# Fitting a minibinder to cellulose synthase operon protein D

This site on cellulose synthase operon protein D from Orrella dioscoreae posed a mixed chemical problem. A binder had to cover exposed aliphatic and aromatic side chains while accommodating a neighbouring polar surface dotted with aspartates.

Target sequence: MENPLFDYYRNRQAPLQWRGALGALAQSLTNHFSPEQLRTLLREAGQHFASQHPVQAAETVQSMQDAMNGVWTTQDWGWVDIHDLDSFLTLTHYAAPLESAFGAQNLAWSAAFLEGVYEQWFRQLGASDALHVRQSEESDVRKAIVLRLGR

Starting minibinder, 90 residues: SKKYTIEELVEEVLKEYPQLKNLEDTLTFILTSFFKQAKYRKGEKNPEIKELFADEEFKKLSEEEKDQKILLIAFKDFIKFVEEFLKSQQ

Backbone model:
């Protein structure tokens, strides 16, 4: 449904000069690649992003969240809240510009970028190679992408 | 001392601008964004926040006390944003 305040906020987040170009690129990509191929490509791109923007943190959820949010806010990529839930961590990423750049219809594969970023960052922070970051489900109406670090 | 939550600050905005009453969740989300930006970018684009992080008395505060000071300054920017939005709807 229409939410003009949220639209006003979102439209001031991403530069117009790249929004159209990224949307056109996404169309070309979906014309030539399967969603699974695109998820693999975006996950790899996310790993490259994390390698270019490494994090260091103490082994606490708060320290890791703070380090990651330093990168996210500097890049205008929103922010993350991390919650420790028994045998896995939940990462809720708010205000990522994926919808505005690639389109809502392409969130299913473009969100894999965040999977790659977070997985590489956790490896930088000492997480086992047996742990992976994968999108679990869309969170509330606040446009959040929910991911889980687990086996 | 007196502490404000994001939700309480949004309620103050709704008292001032009742036409926004159905947008409480959106206002909460946006103020949270302003707070996170102020906290983690440490005033790159807000001189008042930059001066706050440089203040030696601020550095001695608890994280909760630091968050309160950051939130109240970010709220000023948020109010300006809300007022600009309302003007754009005229």
């Amino acid at each position: 449904m229409e939410n003009p305040l949220f639209d006003y906020y979102r439209n001031r987040q991403a530069p117009l000069q790249w929004r159209g170009a990224l949307g056109a690129l996404a169309q070309s990509l979906t014309n030539h690649f399967s969603p699974e191929q695109l998820r693999t490509l975006l996950r790899e791109a996310g790993q490259h992003f994390a390698s270019q923007h490494p994090v260091q943190a103490a082994e606490t959820v708060q320290s890791m969240q703070d380090a990651m949010n330093g990168v996210w806010t500097t890049q205008d990529w929103g922010w993350v809240d991390i919650h420790d839930l028994d045998s896995f961590l939940t990462l809720t990423h708010y205000a990522a510009p994926l919808e505005s750049a690639f389109g809502a219809q392409n969130l299913a594969w473009s969100a894999a970028f965040l999977e790659g970023v977070y997985e590489q960052w956790f490896r930088q922070l000492g997480a086992s190679d047996a742990l992976h970051v994968r999108q679990s489900e869309e969170s509330d109406v606040r446009k959040a992408i929910v991911l889980r670090l687990g086996r | 001392s007196k502490k404000y939550t994001i939700e309480e600050l949004v309620e103050e905005v709704l008292k001032e601008y009742p036409q926004l009453k159905n947008l409480e969740d959106t206002l909460t989300f946006i103020l949270t964004s302003f707070f996170k930006q102020a906290k983690y970018r440490k005033g790159e684009k807000n001189p008042e926040i930059k001066e706050l992080f440089a203040d030696e008395e601020f550095k001695k505060l608890s994280e909760e006390e630091k968050d309160q000071k950051i939130l109240l300054i970010a709220f000023k920017d948020f109010i300006k944003f809300v007022e600009e939005f309302l003007k754009s709807q005229q």

All structures and outcomes here were computed, with each verdict resting on a model's score for the predicted interface and not on an experiment.

Initially, binder helix 2 ran from target L5 and F6, past Y9 and W79, to the polar region around T73 and D76. Binder helix 5 lay against target P4, L5, Y8 and Y9. Each mutant was made from the incumbent, the best design so far, and compared with it.

## F85Y

F85Y left predicted binding essentially unchanged. Either ring on helix 5 rested against target P4, L5 and Y8, suggesting that the added hydroxyl was tolerated but offered little. The starting design remained the incumbent.

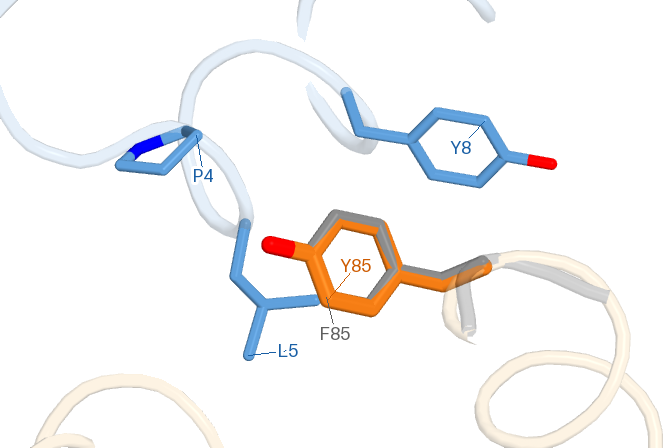
Binder F85Y, with the old side chain in gray, the new one in orange, and target P4, L5 and Y8 in blue. Here and below, any dashes link polar atoms that lie close in one sampled model; the text goes by what most predictions agree on, which may be fewer bonds.

## T32S

Predicted affinity fell with T32S. Threonine on helix 2 leaned on target W79, whereas serine only grazed it. The missing methyl group probably supplied useful contact with the indole ring.

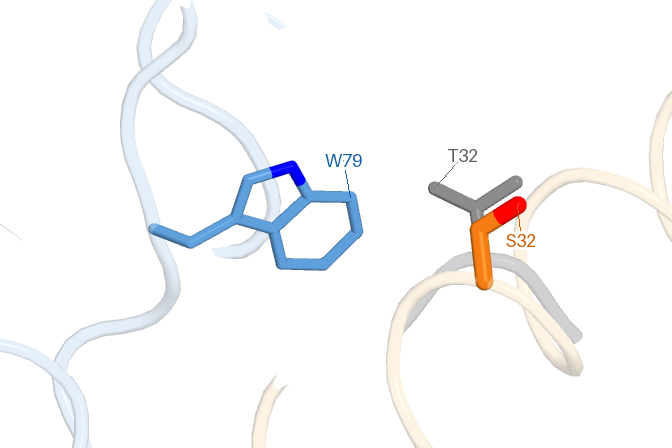
Binder T32S beside target W79.

## F81L

The F81L mutant was inferior by the score. Leucine on helix 5 still met target Y8 and Y9 and also reached R12, which gained a salt bridge with binder E84. However, binder S33 and R41 lost packing against target Y9 and T74, respectively. A flat ring may have suited the target's tyrosines better than a branched chain.

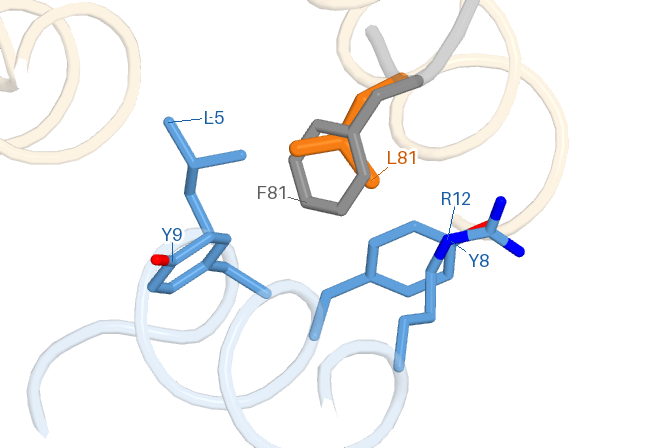
Binder F81L with target L5, Y8, Y9 and R12.

## S33T

S33T made little difference to predicted affinity and was not kept. Serine on helix 2 hydrogen-bonded to target Y9 and sat against Y9 and W79. Threonine merely brushed those residues and target A95, while binder F29 lost contact with W79. These losses did not explain the neutral result.

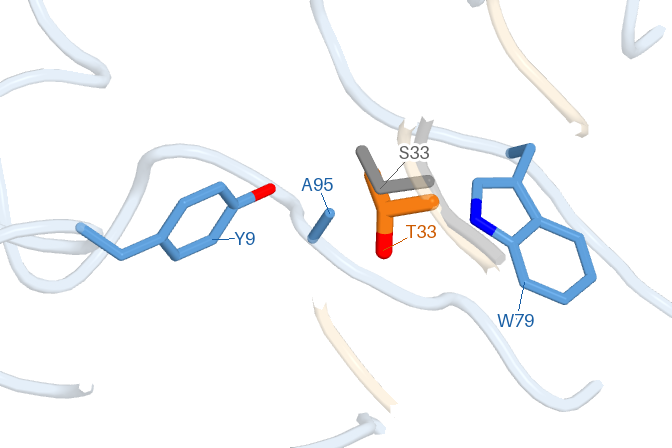
Binder S33T near target Y9, W79 and A95.

## L23Y

Predicted binding was stronger with L23Y. In the loop before helix 2, leucine had touched only target L5, while tyrosine covered N3 and P4 as well. The larger ring probably helped by extending the interface toward the target's N-terminus. This mutant became the incumbent.

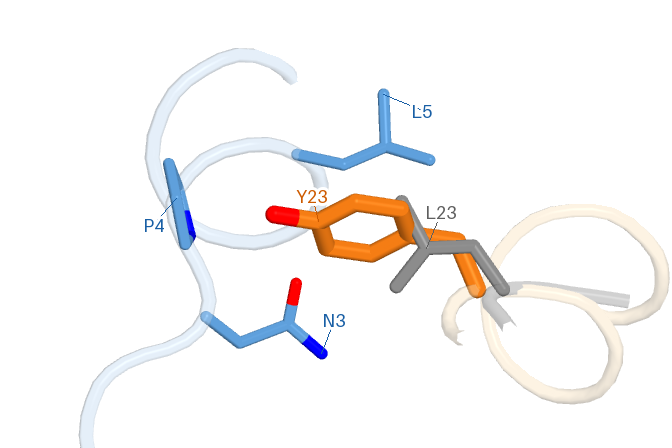
Binder L23Y with target N3, P4 and L5.

## Y40N

On the L23Y background, Y40N was expected to reduce affinity. Tyrosine on helix 2 hydrogen-bonded to target D66 and lay across D66, N69 and T73, but asparagine retained only T73. Binder T32 and S33 also lost packing, although R41 gained some against target D76. A polar side chain without the ring's reach was apparently insufficient.

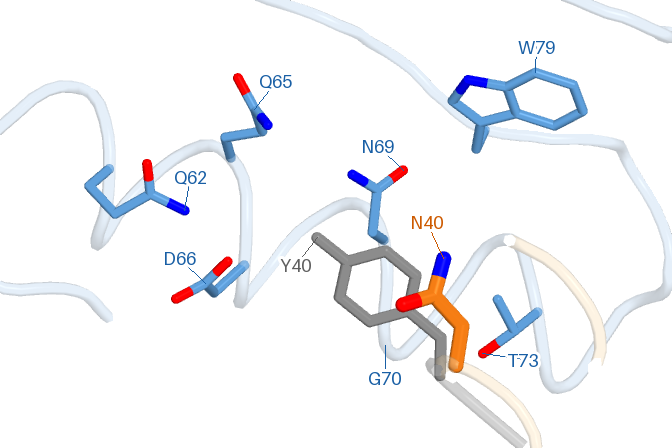
Binder Y40N amid target residues including Q65, D66, N69 and T73.

## L27D

Predicted affinity fell sharply with L27D. Leucine on helix 2 had nestled against target L5. The mutant could not be placed reliably, leaving its contacts unknown, but burying a carboxylate against a hydrocarbon side chain would plausibly be costly.

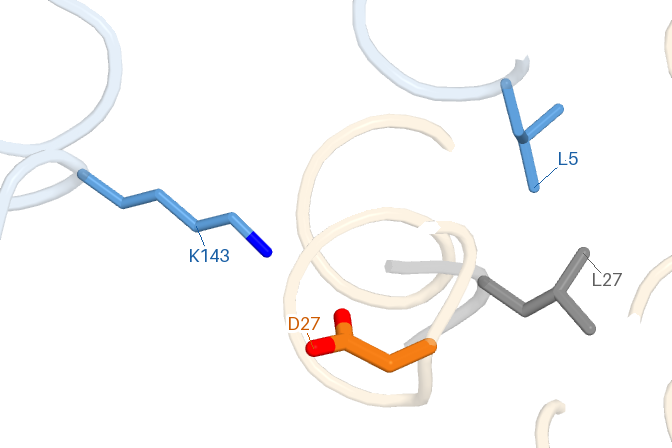
Binder L27D, overlaid on the earlier design's pose, with target L5 and K143.

## F29W

F29W weakened predicted binding. Phenylalanine on helix 2 contacted target F6, Y9, W79, Y94, A95 and K143. Tryptophan kept all but K143, and binder F81 gained contact with target L5. The bulkier ring may have fitted less comfortably, although such similar contacts offered no firm explanation.

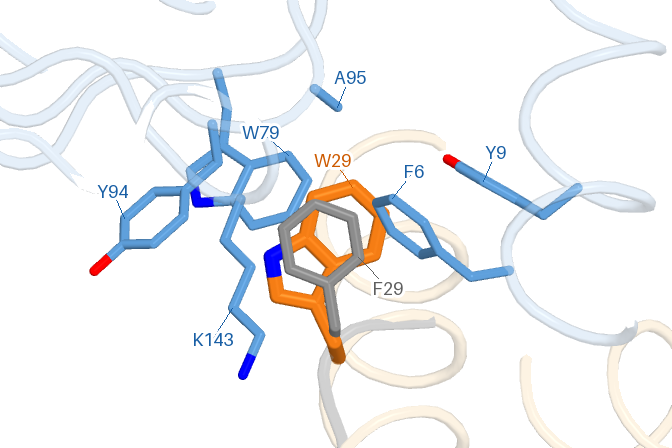
Binder F29W among target F6, Y9, W79, Y94, A95 and K143.

## F81I

By the score, F81I was far inferior to the incumbent. Isoleucine touched target Y8 and R12 but gave up Y9. Binder S33 and Q37 also lost packing against target Y9 and T73, respectively, despite a new hydrogen bond from binder E84 to target Y8. Together with F81L, this suggested that aromatic shape mattered here beyond hydrophobicity alone.

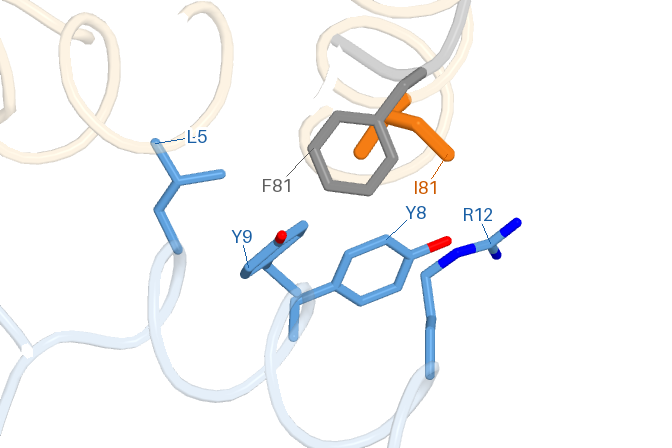
Binder F81I beside target L5, Y8, Y9 and R12.

## R41I

Predicted binding was reduced by R41I. Isoleucine preserved this helix 2 position's contact with target T73 but could not replace arginine's salt bridge to target D76. Losing that charge pair was the likeliest cause.

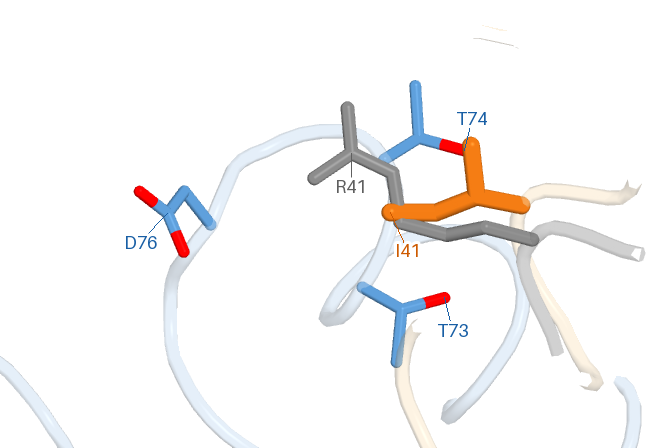
Binder R41I near target T73, T74 and D76.

## T26S

With T26S, predicted affinity fell. Serine on helix 2 kept the hydrogen bond to target N3 and the contact with L5, but no longer reached F6. Although binder F81 picked up target L5, threonine's methyl group seemed to matter, as it had at position 32.

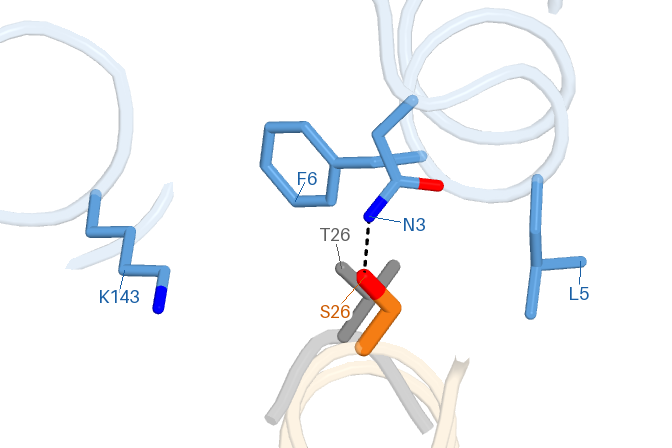
Binder T26S with target N3, L5, F6 and K143.

## I30K

I30K made predicted binding much weaker. Isoleucine on helix 2 spanned target L5 and Y9, whereas lysine met only Y9. Binder S33 lost both its hydrogen bond and its packing with Y9, and binder R41 lost its salt bridge to target D76. A charge in this hydrophobic patch probably disturbed how the helix sat.

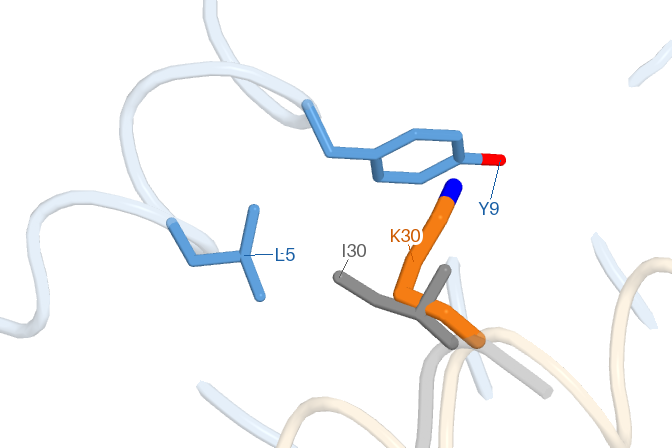
Binder I30K beside target L5 and Y9.

## F29I

Predicted binding was about the same with F29I, so the incumbent stayed. Isoleucine retained only target W79 and K143 from phenylalanine's broad footprint. Binder F81 gained target L5, while binder R41 lost its bridge to target D76. Read alongside F29W, this suggested that the position tolerated a smaller hydrophobe better than a larger one, and that extensive contacts need not make a residue essential.

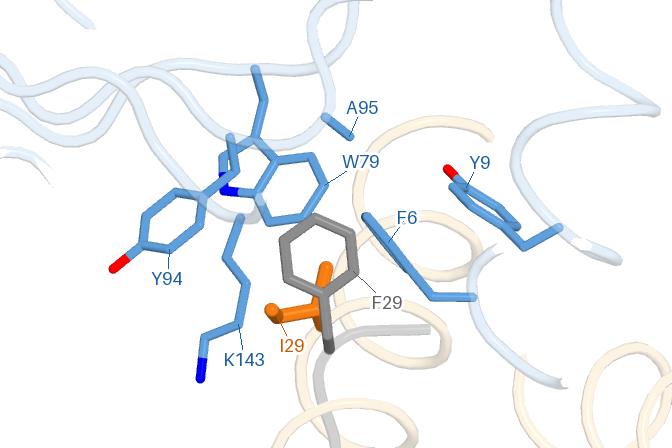
Binder F29I among target F6, Y9, W79, Y94, A95 and K143.

## D25Y

The D25Y mutation was expected to reduce affinity. Aspartate on helix 2 only skimmed target K143, and tyrosine found no consistent partner. Binder Q37 also lost contact with target T73. A lost attraction to the lysine may have contributed, but the contacts gave little evidence.

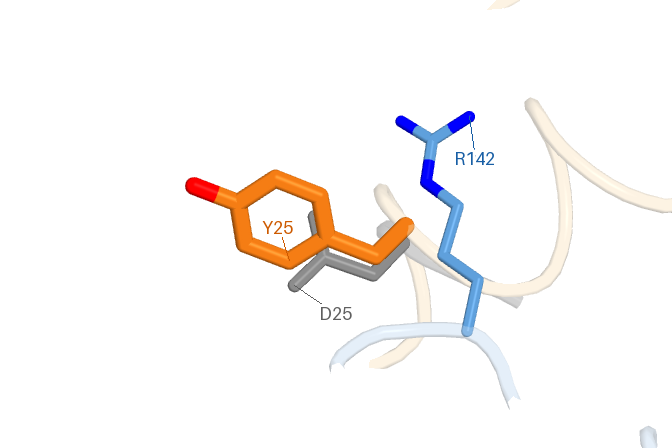
Binder D25Y with target R142.

## I49E

Predicted affinity rose greatly with I49E. Neither residue at this helix 3 position made lasting contact with the target, so the effect appeared indirect. Binder Y40 switched its hydrogen bond from target D66 to Q65, and binder R41 exchanged packing against target T73 for a hydrogen bond from its own backbone. Binder K45 gained a hydrogen bond to the backbone of target T74, while binder F29 lost target A95.

Glutamate may have repositioned the loop carrying K45, though the contacts did not establish how. The mutation was carried forward alongside L23Y.

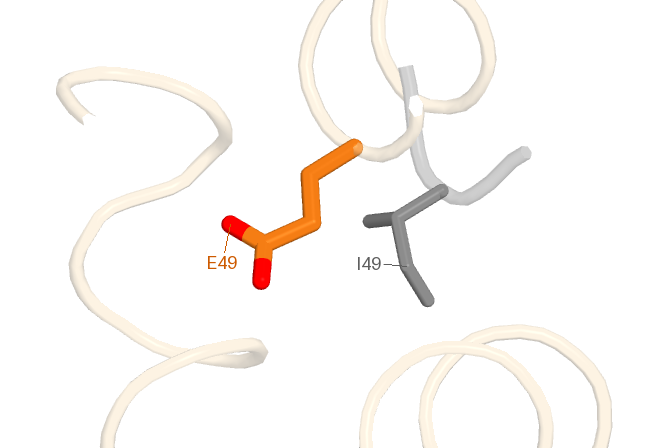
Binder I49E, with no target residue near enough to be drawn.

## The final design and what the target favored

The best design overall was L23Y/I49E, with a confidently modelled interface and far stronger predicted binding than the start.

Final sequence: SKKYTIEELVEEVLKEYPQLKNYEDTLTFILTSFFKQAKYRKGEKNPEEKELFADEEFKKLSEEEKDQKILLIAFKDFIKFVEEFLKSQQ

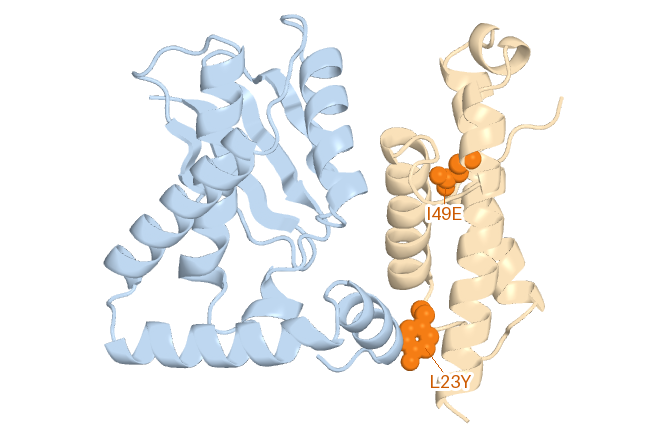
The final complex, with the target in pale blue, the binder in pale orange and the L23Y/I49E side chains as orange spheres.

The predictions favored hydrophobic cover for target L5 and Y9, supplied by binder L27 and I30, with phenylalanine at 81 and tyrosine at 23. Threonine was preferred to serine at binder positions 26 and 32. Other binder positions were more permissive: 29 accepted isoleucine, 33 threonine and 85 tyrosine, each without a clear gain.

Across the polar region, the predictions favored the long reach of binder Y40 and a positive charge near target D76, provided initially by binder R41 and finally by K45. Glutamate was favored at binder position 49 even though it lay outside the interface.

The changes most to avoid, by these predictions, were charges in place of binder L27 or I30 and aliphatic replacements for F81, especially isoleucine. Enlarging binder F29 to tryptophan, shortening Y40 to asparagine, and replacing R41 with isoleucine or D25 with tyrosine were also disfavored.